Client: How can a nanobody grip a largely helical surface that mixes greasy side chains with serines and acidic residues? Covering the first kind is useful, but the others need polar partners once they lose water. My target is an SLH domain-containing protein from Spirochaetota.

Target: MKKLTVILLLSGFSAVLWGQSNVFLDSFLEKDSADTGTSLLLLAQSLEELPLDAAPEDGYNWALEQDFAKYVETKSVDEPISLGLYYLALLKSYGVKGGLWFNWIGTPRQAVNEAAYMGYLDPSSLFYTRTMTPEEVLSAISYISADNYGGRK

Starting nanobody: EVQLQASGGGFVQPGGSLRLSCAASGSTFSDLAYGWFRQAPGKEREFVSAITIGGGERSYYADSVKGRFTISRDNSKNTVYLQMNSLRAEDTATYYCAPILGGSWRGEYDYWGQGTQVTVSS

Consultant: All structures and binding effects here come from computation, not measurement. Numbering runs sequentially along each chain, with no antibody scheme. Substitutions are always in the binder, and each candidate is compared with the parent, the best design so far.

Client: Take R58D, W105G, R106E and Y109R. R58 forms a salt bridge with target D147, W105 rests against target L52, R106 hydrogen-bonds to target Y149, and Y109 has no steady partner. Candidate and parent bind about equally: true or false?

Consultant: False; predicted binding is far worse, and no reliable pose emerges. Reversing two contacting charges and removing a ring probably costs too much, though the effects cannot be separated.

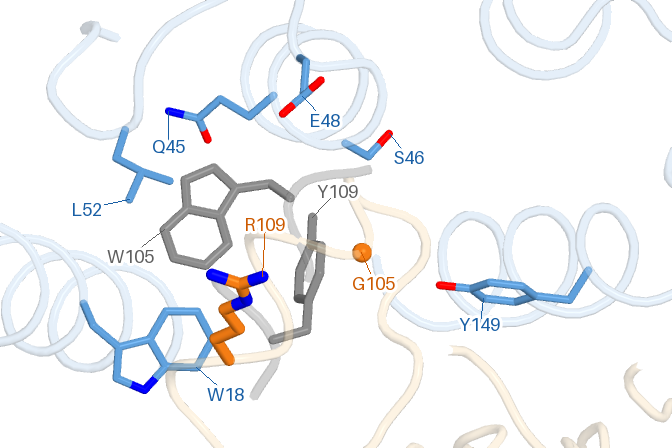
W105G and Y109R overlaid on the parent's pose near target W18, L52 and Y149, with old side chains gray, new ones orange and target residues blue. Throughout, dashed lines are the polar contacts of just the one model drawn; the text follows the consensus of the predictions, so the two can differ.

Client: Does W105F alone, changing the CDR3 ring beside target L52, lose affinity?

Consultant: No, predicted affinity is preserved, and the parent stays. Phenylalanine nestles against target L42, Q45, S46 and L52, so a smaller ring seems sufficient.

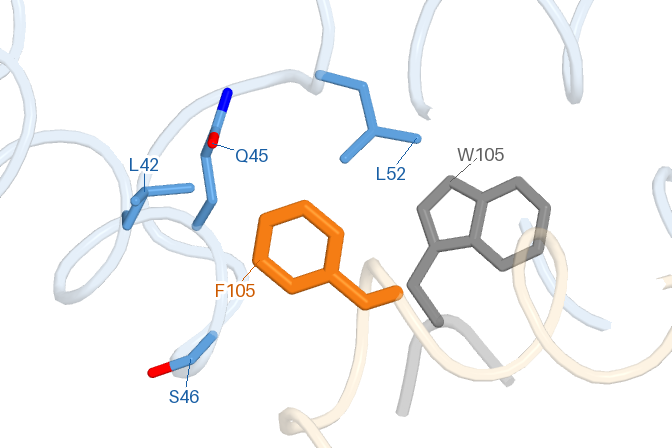
W105F beside target L42, Q45, S46 and L52.

Client: Consider G54W, G55D, G102F and G103A. G54 grazes target G119 and Y143; the other glycines' backbones bond to target G119, S145 and S46, respectively. I need something at least as good as the parent. Does this clear the bar?

Consultant: No, it is predicted to fall far short, without a dependable pose. Some of these glycines may permit turns or close approaches that side chains obstruct.

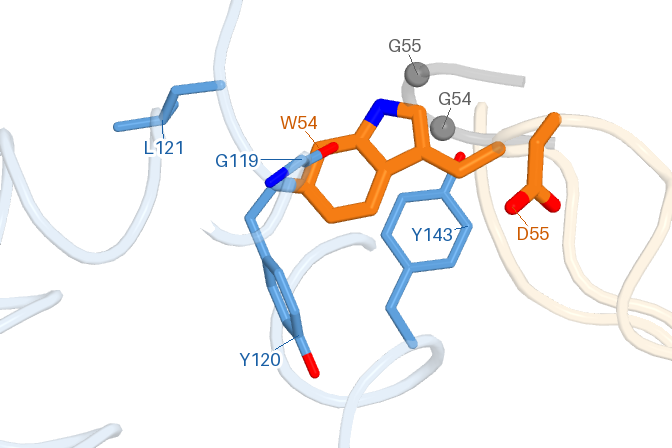
G54W and G55D near target G119, Y120 and Y143.

Client: G55 has that backbone bond to target G119, and E108 lies against target W18 and L52. Is G55S with E108L predicted to bind more strongly?

Consultant: No, it appears comparable, so neither is kept. In a shifted pose, S55 only brushes target G119 and Y120, L108 retains target L52, and CDR3 exchanges hydrogen bonds. Gains and losses may cancel.

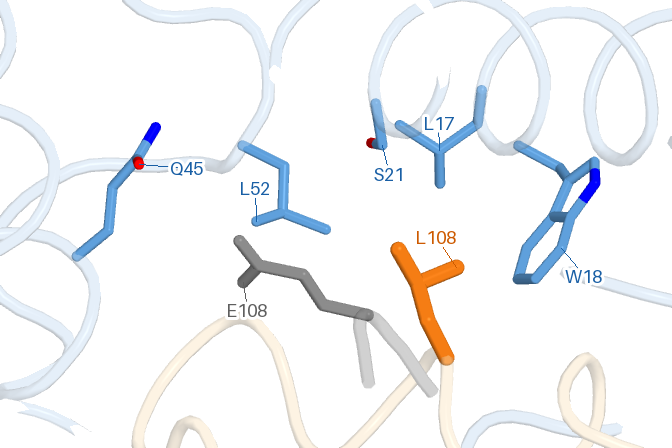
E108L near target W18 and L52.

Client: I53, in CDR2, just reaches target Y143. What's the binding verdict on I53L?

Consultant: Favorable: stronger predicted binding, making this the parent. L53 has no steady contact, but the pose shifts and binder R58 bonds to the backbone of target M118. The benefit is probably indirect.

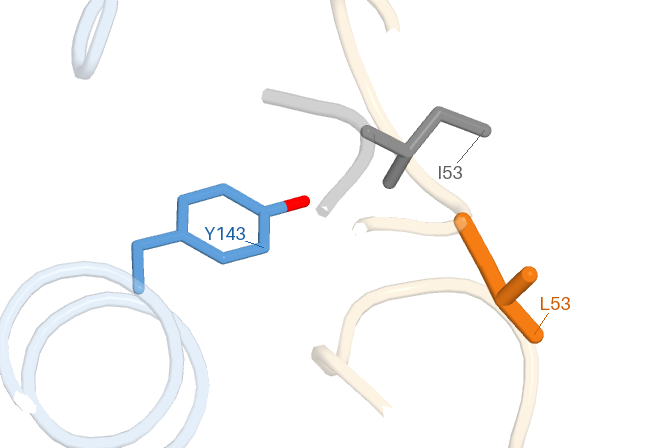
I53L near target Y143.

Client: Now D31N with L101Q. D31's backbone bonds to target S139 and Y143, while L101 skims target residues including L138 and I141. They leave binding about equal: true or false?

Consultant: False; computed binding is far worse. N31 keeps those bonds and adds one to target E135, while Q101 loses its light touch on target L138 and S142. An amide may suit that partly greasy patch poorly, but neither substitution is isolated.

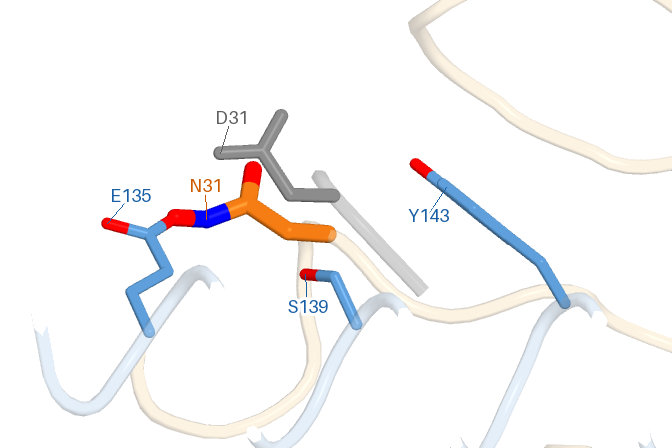
D31N beside target E135, S139 and Y143.

Client: I100 sits against target S145, A146 and Y149, its backbone bonded to S142; binder R106 now lacks a steady partner. Does I100D with R106G lose affinity?

Consultant: Yes, the predicted loss is large, with no trustworthy pose. Burying a carboxylate where isoleucine fits is the likelier cause, although glycine could also loosen the loop.

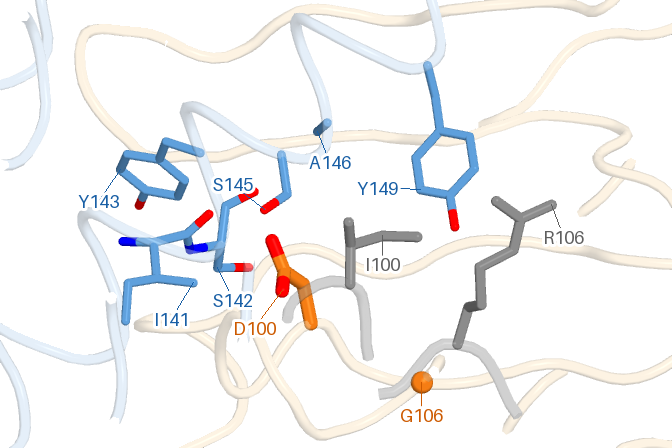
I100D and R106G overlaid on the parent's pose near target S145, A146 and Y149.

Client: G54's backbone now bonds to target Y143. Does G54D at least match the parent?

Consultant: No, it falls short in the prediction. D54 leans on target Y143 without that bond, and the shifted pose breaks binder R58's link to target M118. Aspartate may disturb the CDR2 turn.

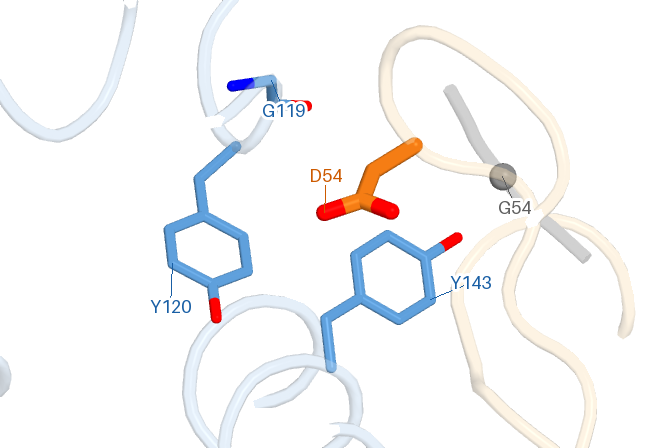
G54D near target G119, Y120 and Y143.

Client: E108 now only grazes target L17. Is E108D predicted to bind more strongly?

Consultant: No, it appears to bind more weakly. The pose moves and D108 just brushes target L52. With charge unchanged, shorter reach may matter, but these faint contacts explain little.

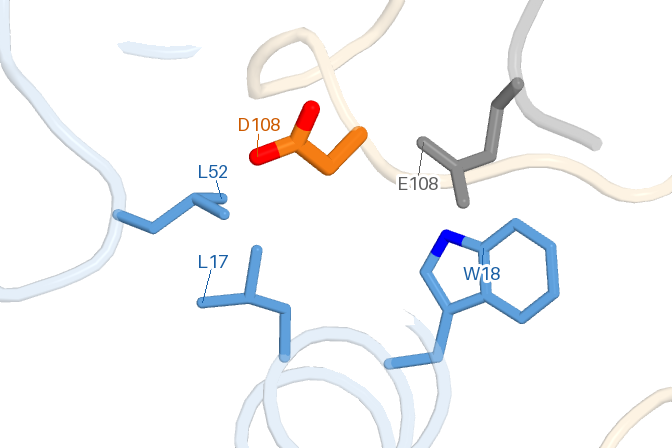
E108D near target L17, W18 and L52.

Client: G107, in CDR3, has no lasting contact. What's the verdict on G107M?

Consultant: Unfavorable: weaker predicted binding. Methionine meets target S46, and the shifted binder gains contacts elsewhere but loses the bond from its R58 to target M118. The loop may need glycine's flexibility more than extra contact.

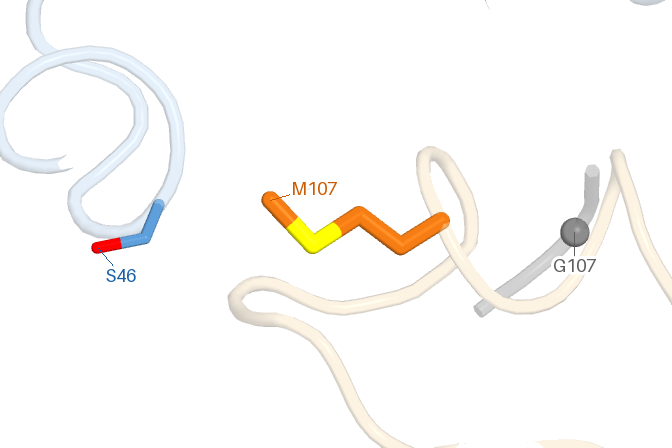
G107M beside target S46.

Client: Consider D31F, L53P, G54Y and W105F. D31's backbone bonds to target S139 and Y143, G54's to Y143; L53 has no steady partner, and W105 skims target L42 and Q45. Candidate and parent bind about equally: true or false?

Consultant: False; the candidate is predicted to bind better and becomes the parent. F31 covers target E135, L138 and S139, P53 meets target Y143, and F105 fits against target L42, Q45, S46 and L52. Y54 finds no stable partner. Broader nonpolar packing plausibly helps, but the credit belongs to the set, especially as W105F alone is neutral earlier.

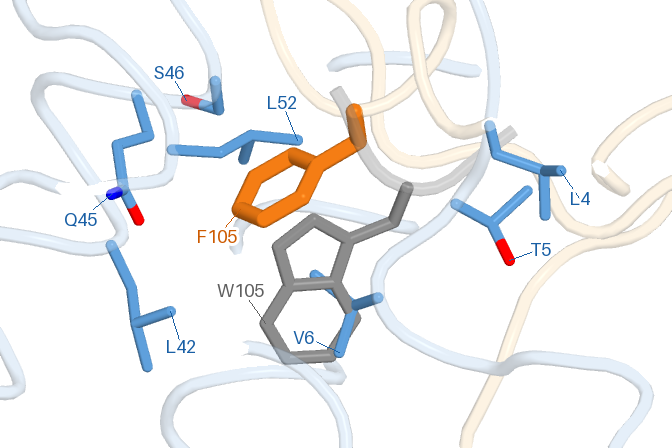
W105F among target L42, Q45, S46 and L52.

Client: F105 occupies that patch of target L42, Q45, S46 and L52. Does F105Y lose affinity?

Consultant: No, modelled affinity holds, and the parent stays. Tyrosine keeps all those partners except S46, while nearby hydrogen bonds rearrange. The hydroxyl seems tolerated without adding anything.

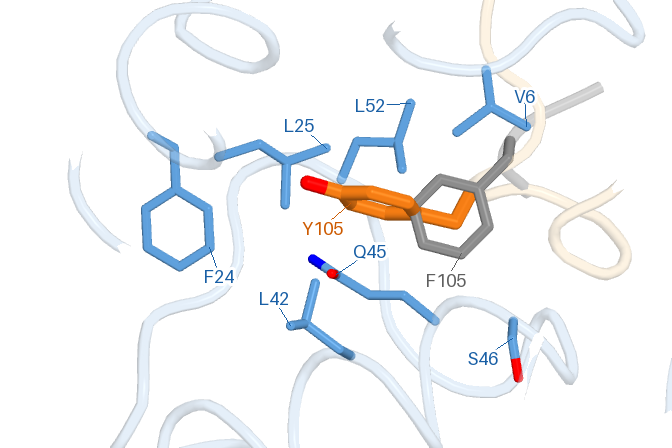
F105Y beside target L42, Q45 and L52.

Client: Take L32R, Y54W, D110T and Y111F. L32 presses on target L138, D110 grazes target W18, and neither tyrosine has a steady contact. I need at least the parent's binding. Does this deliver?

Consultant: No, it is predicted to fall far short. W54 reaches target S139, F111 meets target S14 and W18, and T110 still grazes W18. However, R32 leaves target L138, and binder F31 loses its bond to target S139. Putting charge at a hydrophobic contact is a plausible culprit.

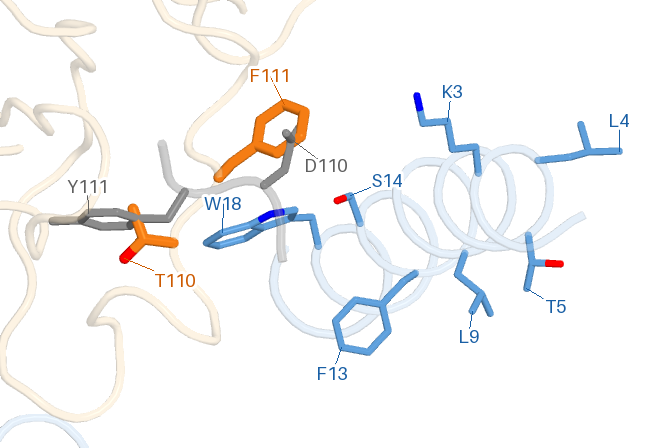
Y111F and D110T near target S14 and W18.

Client: T28 brushes target L29, L32 contacts target L138, G102 skims target S46 and S145, and Y109 rests on target K3. Are T28P, L32F, G102R and Y109N together predicted to strengthen binding?

Consultant: No, it appears weaker. P28 and F32 keep their predecessors' contacts, and R102 reaches target Y94 and S145, but N109 loses target K3. Binder F31 also stops packing against target L138 and S139, perhaps displaced by its bulkier neighbor.

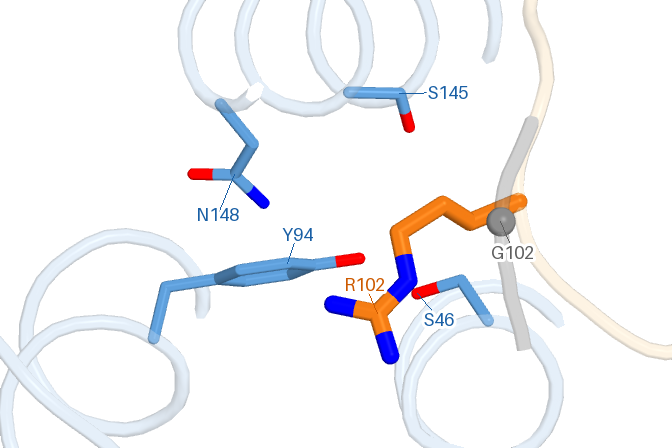
G102R near target S46, Y94 and S145.

Client: What's the verdict on P99W, G102E, G103D and Y109V? P99 has no steady partner, G102 skims target S46 and S145, G103 bonds backbone to backbone with target S46, and Y109 contacts target K3.

Consultant: Unfavorable: far weaker predicted binding, with no convincing pose. Adjacent acids may be hard to accommodate so close to the target, and replacing proline may reshape CDR3.

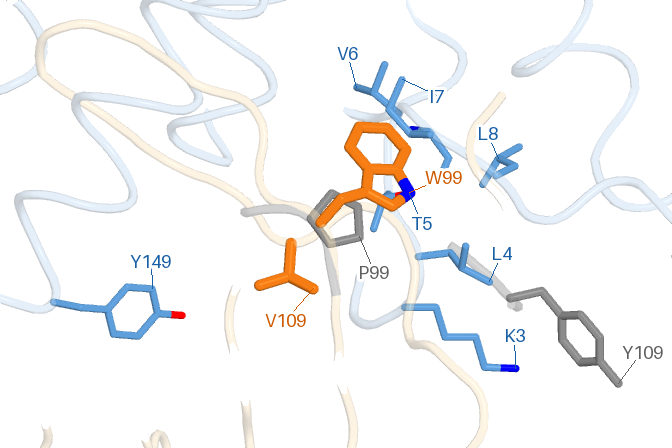
Y109V and P99W overlaid on the parent's pose near target K3 and Y149.

Client: R106 lightly touches target E48, and E108 lies against target W18 and L52. R106S with E108L leaves binding about equal: true or false?

Consultant: False; predicted binding improves, and both are kept. S106 has no steady contact, while L108 retains both partners. As the pose shifts, binder Y111 meets target W18 and binder E1's backbone bonds to target D26, though R58 loses its salt bridge to target D147. Leucine plausibly suits these greasy partners better than glutamate, but E108L brings no gain alongside G55S, so R106S or the changed background may matter.

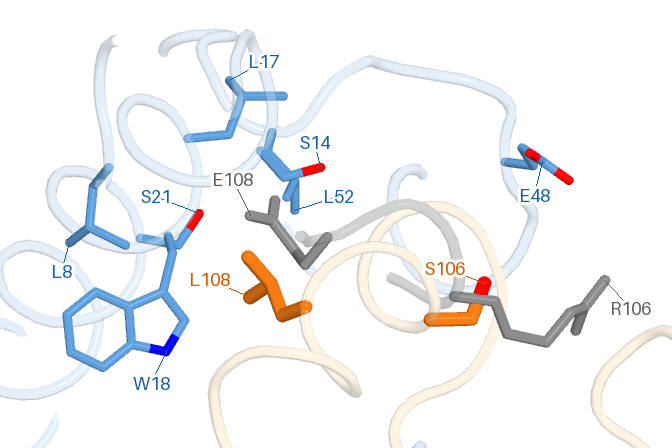
E108L and R106S near target W18, E48 and L52.

Client: Which design is best overall?

Consultant: That one, carrying D31F, I53P, G54Y, W105F, R106S and E108L. It is predicted to bind far better than the start, with a confidently modelled interface.

Final nanobody: EVQLQASGGGFVQPGGSLRLSCAASGSTFSFLAYGWFRQAPGKEREFVSAITPYGGERSYYADSVKGRFTISRDNSKNTVYLQMNSLRAEDTATYYCAPILGGSFSGLYDYWGQGTQVTVSS

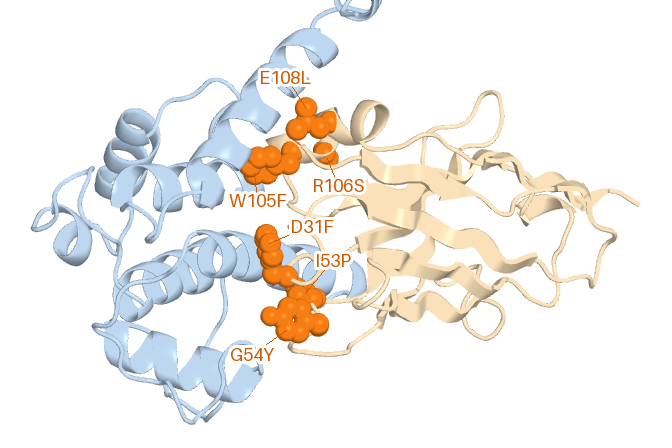
The whole final complex, with the target pale blue, the binder pale orange and side chains that differ from the start as orange spheres.

Client: What does this target want from a binder?

Consultant: The predictions favor nonpolar packing around backbone hydrogen bonds. Binder I100 and framework F37 and F47 gather around target Y149, while binder Y60 bonds to target D147. The backbones of binder F31, A33, I100, L101 and G103 satisfy target serines.

Around that core, they favor an aromatic at binder position 31 and leucine at 32 against target L138, proline at 53 against target Y143, phenylalanine or tyrosine at 105 by target L42 and L52, and leucine at 108 by target W18. Several of these preferences rest only on combined substitutions.

They disfavor aspartate at 54 or 108 and methionine at 107. Less certainly, they argue against charge at 32 or 100, a polar side chain at 101, and replacing the glycines at 102 and 103.